Changing a nanobody against ABC-three component system middle component 6

The target is ABC-three component system middle component 6 from Bacillota, or possibly one domain of it: MIINIDREPKYSLYYIGGIILELLNKNHKISIENLYKNVKVMIDENLHIDFLYYSLDWLYILSLIKVNENKVMLC

The starting nanobody, numbered sequentially along its chain, is: QVQLVESGGGLVQAGGSLRLSCAASGFTSSPPLAAWYRQAPGKEREWVAAILRDGSYKKYADSVKGRFTISRDNAKNTVYLQMNSLKPEDTAVYYCYVFKDDTYWGQGTQVTVSA

Computed backbone of the complex, before any changes:
Amino acid sequence: MIINIDREPKYSLYYIGGIILELLNKNHKISIENLYKNVKVMIDENLHIDFLYYSLDWLYILSLIKVNENKVMLC
Amino acid sequence: QVQLVESGGGLVQAGGSLRLSCAASGFTSSPPLAAWYRQAPGKEREWVAAILRDGSYKKYADSVKGRFTISRDNAKNTVYLQMNSLKPEDTAVYYCYVFKDDTYWGQGTQVTVSA
Repeated sequence: MIINIDREPKYSLYYIGGIILELLNKNHKISIENLYKNVKVMIDENLHIDFLYYSLDWLYILSLIKVNENKVMLC
Repeated sequence: QVQLVESGGGLVQAGGSLRLSCAASGFTSSPPLAAWYRQAPGKEREWVAAILRDGSYKKYADSVKGRFTISRDNAKNTVYLQMNSLKPEDTAVYYCYVFKDDTYWGQGTQVTVSA
């Protein structure tokens, strides 16, 4: 049986990444915990943390963010 | 030093309208995220609406979609909730929520909708 993957637009890595960048914009470092909490405010209280990590990995590969000691910030 | 002050709550008949305001002070720049939550007696606090700093992302709970509008005025650091077509089920204490470097909550404002 194929695992049913949620393909709703709100779980798009692009959409989640855009929200992350807006939360980081003109802000200091944000802990991963606070980032996840507030991404859920805009997406879904039930958003699994893996979607946050996927979006952070994507943004990191694009050189848009840095991560140090569980804090995230814009490059 | 950060303060969130809600206003605009009160008693209104079903079908009526109210506009809530949340004035934020003590921030060095506009918070990137603002939201409204509500809590009816004996229930858990529930999310109502949220808005990002530039207004590009707004989101509403299904129960209020089409009736409530969230907005903000960044020059005044104020967040608004326009509530139209109010129902008794909307009766709750409404809380302003703001995120910047940390999370902040208002003290709440009572909204009571009579049949």

All structures and effects on binding here are computed by a model, and none is measured.

The first variant puts valine in place of both Ser29 in CDR1 and Leu52 in CDR2, and glutamine in place of Lys100 in CDR3. Computed binding goes down. Val52 keeps the target's Met42 but no longer reaches its Glu22, Gln100 lacks the lysine's hydrogen bonds to the target's Lys26 and Asn27, and Val29 finds no lasting partner. No single change can be blamed, and the starting design remains the template.

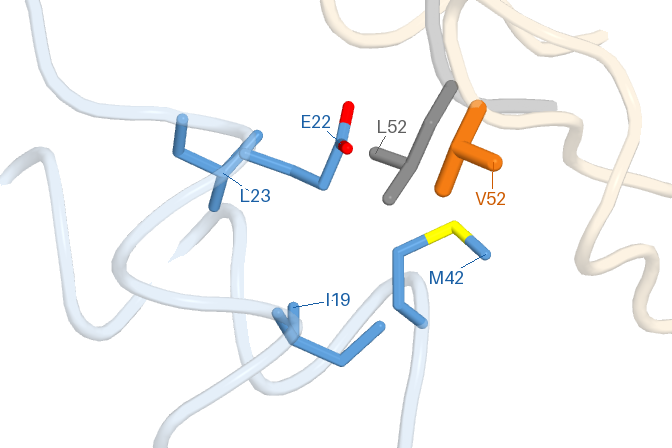
Valine in place of Leu52 near the target's Ile19, Glu22, Leu23 and Met42, with the old side chain gray, the new one orange and target residues blue. Each close-up shows one of several predicted models, with close polar atoms joined by dashes; some don't hold up in repeat predictions, and the text doesn't count them.

Serine in place of Asp54 in CDR2 is predicted to be neutral. A hydrogen bond to the target's Glu22 replaces a pairing of negative charges. That sounds helpful, but the contacts do not explain why it brings no gain. Asp54 stays.

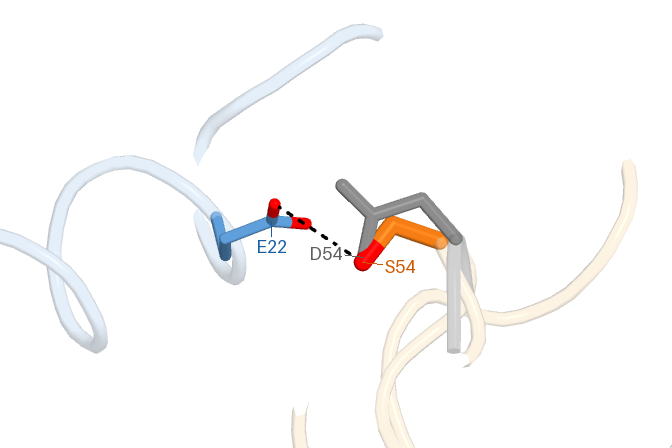
Serine in place of Asp54, beside the target's Glu22.

With valine in place of Ser29, alanine in place of Pro32 and glutamine in place of Lys100, the nanobody is more likely to bind, by the model. Ala32 rests against the target's Leu23 as proline did, Val29 only grazes its Lys26, and Gln100 hydrogen-bonds to its Asn27. The binder's Phe99 loses touch with Leu23. These contacts offer no obvious reason for the gain, and all three changes enter the template together.

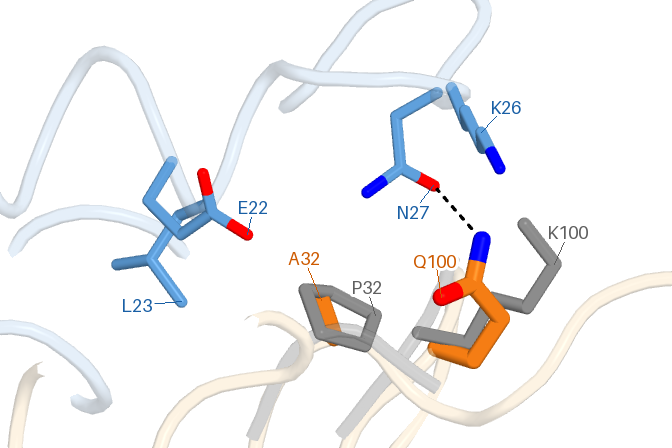
Alanine in place of Pro32 and glutamine in place of Lys100, near the target's Glu22, Leu23, Lys26 and Asn27.

Serine in place of Phe99 in CDR3 sends computed binding sharply down. The ring lay against the target's Ile30, Asn34 and Asn38, whereas serine offers only a hydrogen bond to Asn38. The binder's Arg53 also loses hold of the target's Asn25 and Lys26. A small polar group probably cannot replace the surface that the ring buries, and Phe99 stays.

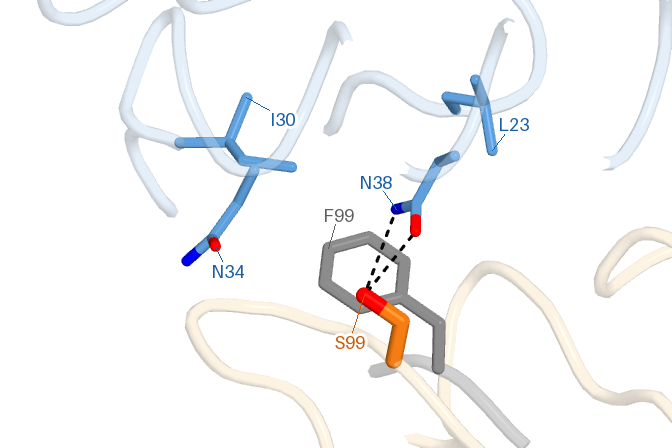
Serine in place of Phe99, with the target's Leu23, Ile30, Asn34 and Asn38.

Glycine in place of Asp101, also in CDR3, is predicted to be beneficial. The aspartate only brushed the target's Asn27 and Asn34. Glycine hydrogen-bonds to Asn27 through its backbone, and the binder's Phe99 regains the target's Leu23. Glycine's flexibility may let the loop settle closer, and it joins the template.

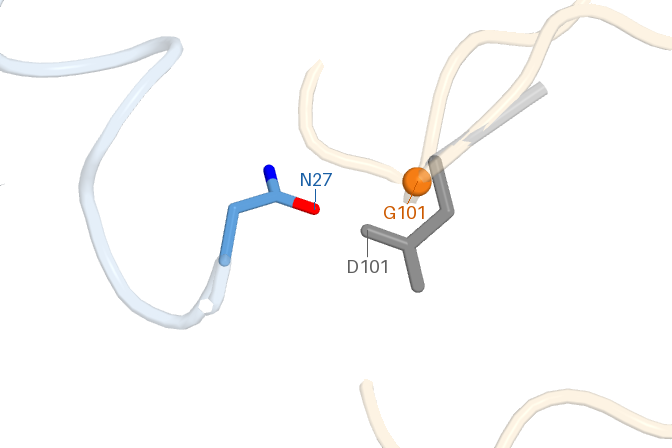
Glycine in place of Asp101, beside the target's Asn27.

Next come tyrosine in place of Arg53, histidine in place of Gln100 and asparagine in place of Thr103. This variant is much less likely to bind, by the model. Tyr53 hydrogen-bonds to the target's Glu22 and Asn25, and Asn103 to its Asn34 and Asn38. However, His100 lacks the glutamine's bonds to the target's Lys26 and Asn27, and the binder's Lys59 loses its bond to the backbone of the target's Ile43. The losses may outweigh the additions, and the template stands.

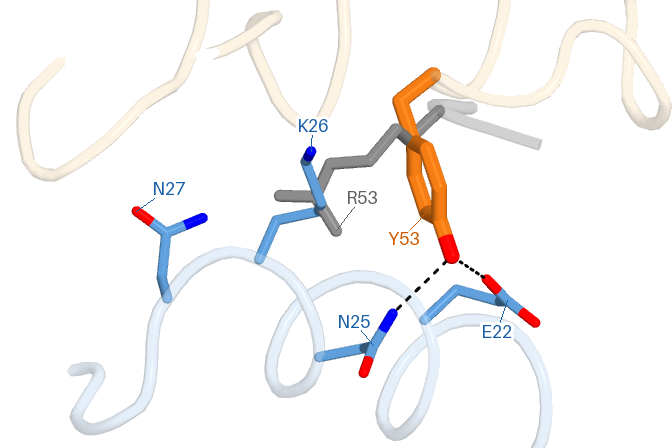
Tyrosine in place of Arg53, near the target's Glu22, Asn25, Lys26 and Asn27.

Leucine in place of Val29, lysine in place of Arg53 and isoleucine in place of Tyr57 are together predicted to be strongly deleterious. Leu29 slips off the target's Lys26, and Lys53 lacks the arginine's bond to the backbone of its Asn25. Ile57 still meets the target's Tyr15 but trades Ile19 for Met42, perhaps covering that helix less well than a ring does. The effects cannot be separated, and none of the changes is kept.

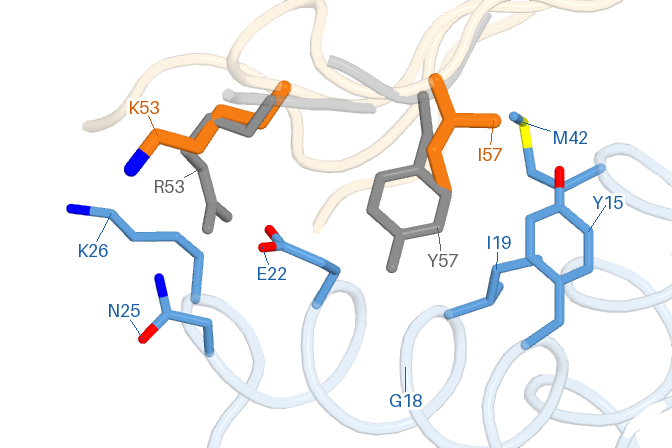
Isoleucine in place of Tyr57 and lysine in place of Arg53, near the target's Tyr15, Ile19, Glu22, Asn25, Lys26 and Met42.

With tyrosine in place of Ala50, isoleucine in place of Leu52 and methionine in place of Tyr97, computed binding falls steeply. The model cannot place this variant reliably, so its contacts are unknown. A ring at 50 might crowd the target's Val41 and Met42, and methionine has no hydroxyl to reproduce Tyr97's bond to the target's Asn38. The template is unchanged.

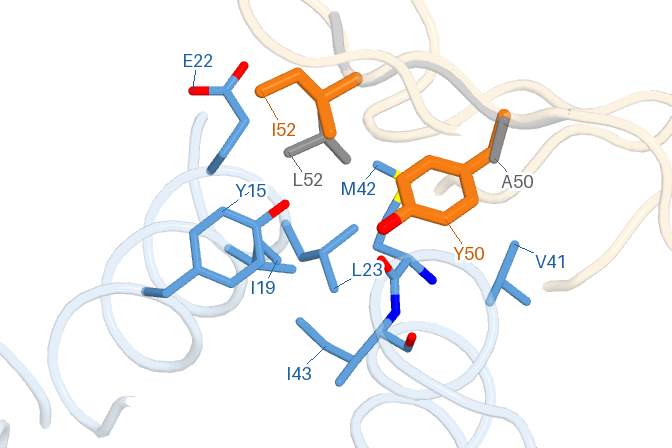
Isoleucine in place of Leu52 and tyrosine in place of Ala50, overlaid on the template's pose near the target's Ile19, Glu22, Val41 and Met42.

Another variant has isoleucine in place of Val29, lysine in place of Ile51 and valine in place of Lys58. It is far less likely to bind, by the model. Ile29 loses the target's Lys26, and the binder's Gln100 loses its bond to that residue's backbone. Positions 51 and 58 hardly met the target, but residue 51 usually faces a nanobody's core, where a charge could unsettle CDR2. All three are dropped.

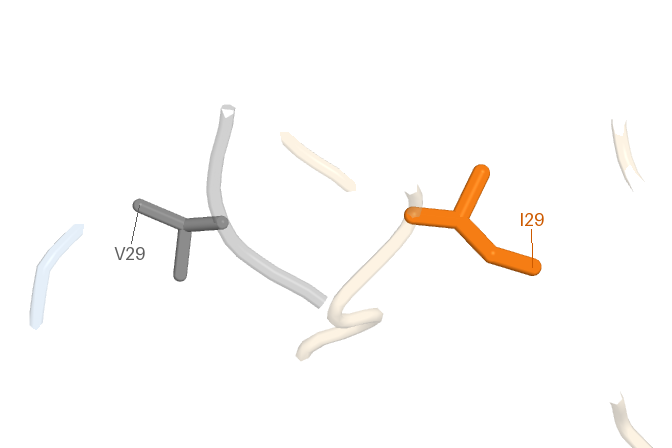
Isoleucine in place of Val29, with the old binder overlaid on the new pose and no target residue close enough to draw.

Glycine in place of Arg53 leaves computed binding about level. The arginine's contacts with the target's Asn25 and Lys26 disappear, but the binder's Ser30 and Ala32 now engage Lys26, and its Asp54 no longer crowds the target's Glu22. These shifts may compensate, which suggests that the arginine is dispensable. It nevertheless stays in the template.

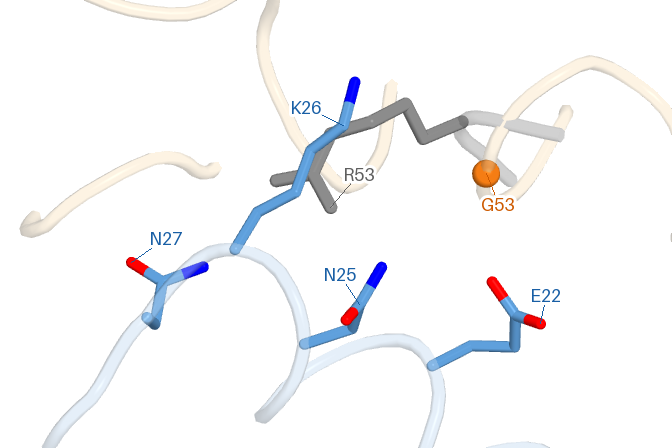
Glycine in place of Arg53, near the target's Glu22, Asn25, Lys26 and Asn27.

Isoleucine in place of Leu52, on its own, is predicted to be neutral. It keeps the target's Glu22 and Met42 and gives up Ile19, while the binder's Tyr57 gains Met42 and a hydrogen bond to the target's Tyr15. The site seems to accept either hydrophobic shape, and leucine is retained.

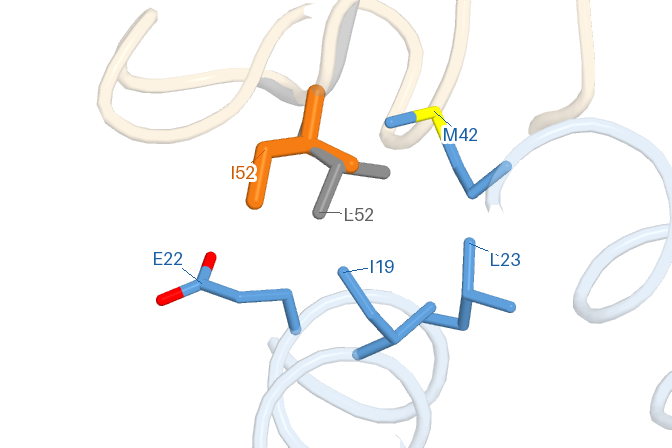
Isoleucine in place of Leu52, with the target's Ile19, Glu22, Leu23 and Met42.

Leucine in place of Ala50 lowers computed binding greatly. It presses against the target's Val41 and Met42, which alanine only skimmed. Elsewhere, the binder's Ala32 leaves the target's Leu23, and Arg53 moves its backbone partner from the target's Asn25 to Lys26. The extra bulk probably pushes the nanobody out of position, as the earlier tyrosine may have done. Alanine stays.

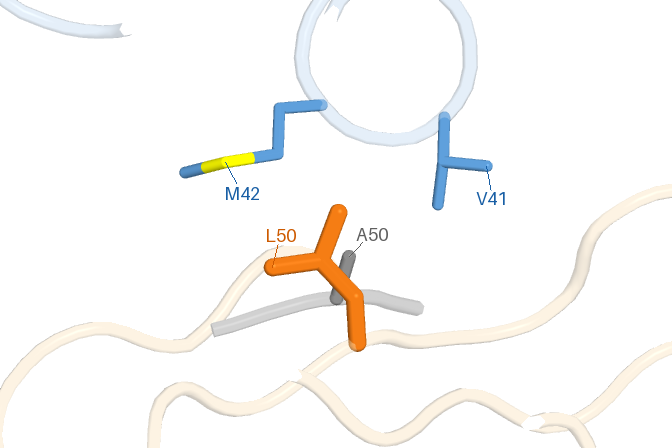
Leucine in place of Ala50, beside the target's Val41 and Met42.

Serine in place of Tyr57, arginine in place of Lys58 and leucine in place of Phe99 make a variant much less likely to bind, by the model. No dependable pose emerges. It lacks both the ring that covered the target's Tyr15 and Ile19 and the ring that met its Leu23, Ile30 and Asn38, a plausible but unproven cause. The template stands.

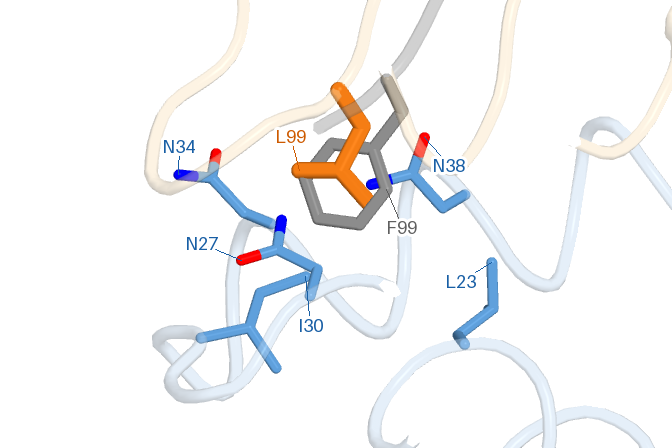
Leucine in place of Phe99, with the target's Leu23, Asn27, Ile30, Asn34 and Asn38.

Serine in place of Ala32 is predicted to be deleterious. Both side chains touch the target's Leu23, so the contacts alone do not explain the drop. A hydroxyl may be costly to bury against a hydrophobic leucine, and Ala32 is kept.

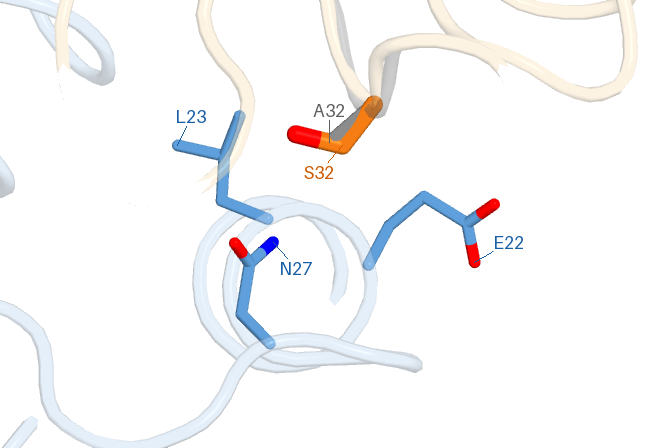
Serine in place of Ala32, near the target's Glu22, Leu23 and Asn27.

With serine in place of Ala50, valine in place of Leu52 and tyrosine in place of Lys58, computed binding goes up. Ser50, still small, touches the target's Met42 and hydrogen-bonds to the backbone of its Val41. Val52 holds the target's Glu22 and Met42 but not Ile19, while the binder's Tyr57 spreads onto the target's Gly18 and Glu22. Tyr58 stays peripheral. The serine's bond may help, but the credit is shared, and all three enter the template.

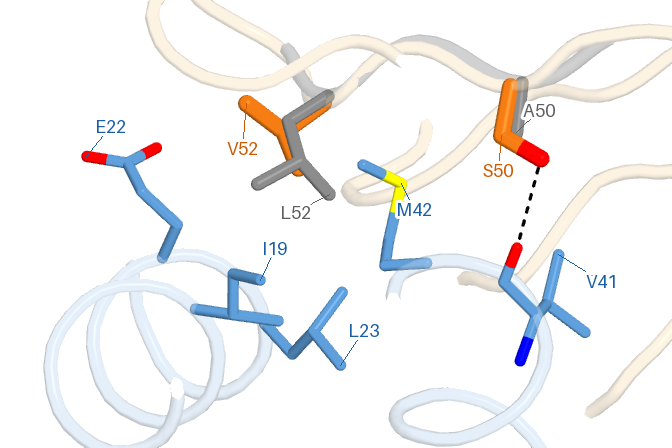
Valine in place of Leu52 and serine in place of Ala50, near the target's Ile19, Glu22, Leu23, Val41 and Met42.

Leucine in place of Ala32, methionine in place of Leu33 and threonine in place of Phe99 are predicted to be highly deleterious, and the model finds no convincing placement. All three original residues met the target's Leu23, and Leu33 also reached its Asn38, Val41 and Met42. Reshaping this cluster probably spoils the fit, so the template is retained.

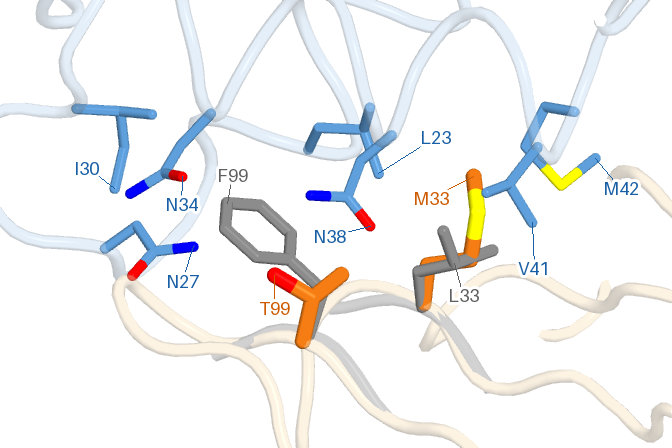
Methionine in place of Leu33 and threonine in place of Phe99, overlaid on the template's pose near the target's Leu23, Ile30, Asn38, Val41 and Met42.

Asparagine in place of Tyr58, arginine in place of Tyr97 and histidine in place of Thr103 bring computed binding far down, leaving the pose uncertain. Tyr58 and Thr103 had little contact with the target, whereas Tyr97 hydrogen-bonded to its Asn38 and leaned on its Val41. That makes the arginine a suspect, though it is not tested alone. None of these changes is carried forward.

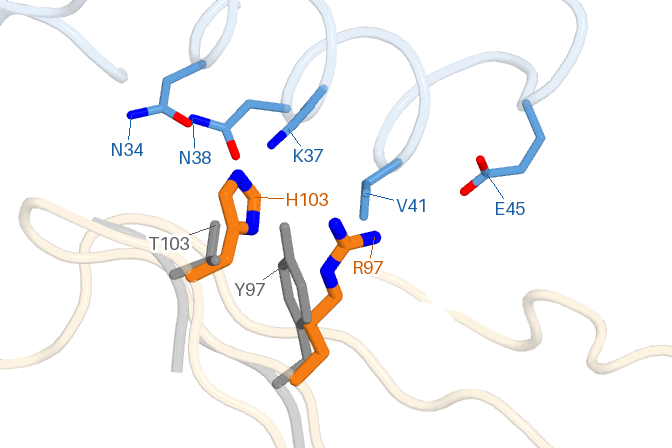
Arginine in place of Tyr97 and histidine in place of Thr103, near the target's Asn34, Lys37, Asn38, Val41 and Glu45.

The best design is therefore the last template, with Val29, Ala32, Ser50, Val52, Tyr58, Gln100 and Gly101. The model places it confidently and finds it far more likely to bind than the starting nanobody.

Its sequence is: QVQLVESGGGLVQAGGSLRLSCAASGFTVSPALAAWYRQAPGKEREWVASIVRDGSYYKYADSVKGRFTISRDNAKNTVYLQMNSLKPEDTAVYYCYVFQGDTYWGQGTQVTVSA

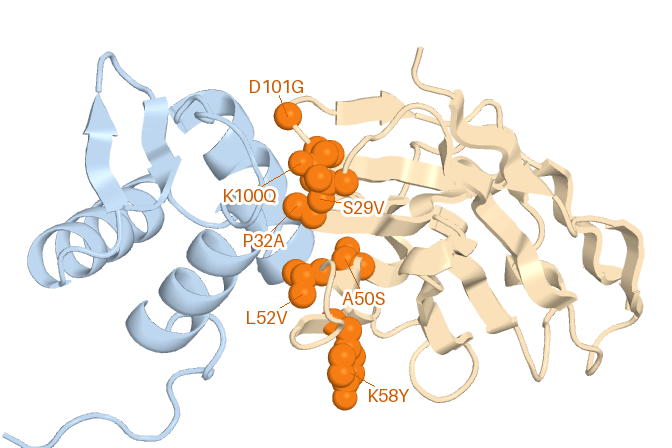
The final complex, with the target pale blue, the binder pale orange and side chains that differ from the start as orange spheres.

The predictions favor hydrophobic cover for the target's helices. On the binder, that means Phe99 against Leu23, Ile30 and Asn38, a small nonpolar Ala32 beside Leu23, and a branched hydrophobic residue at 52 against Met42. Position 50 does best small, with serine able to bond to the backbone of the target's Val41. The binder's Leu33, Tyr57 and Tyr97 also carry the modelled interface, the tyrosines covering the target's Tyr15 and Ile19 and its Asn38 and Val41 respectively, though these residues were only changed alongside others.

At the target's Lys26 and Asn27 loop, the predictions favor hydrogen bonds from the binder's Gln100 and the backbone of Gly101, while positions 53 and 54 allow some freedom. They argue against bulk at 50, a hydroxyl at 32 and giving up the ring at 99, even in exchange for a new hydrogen bond.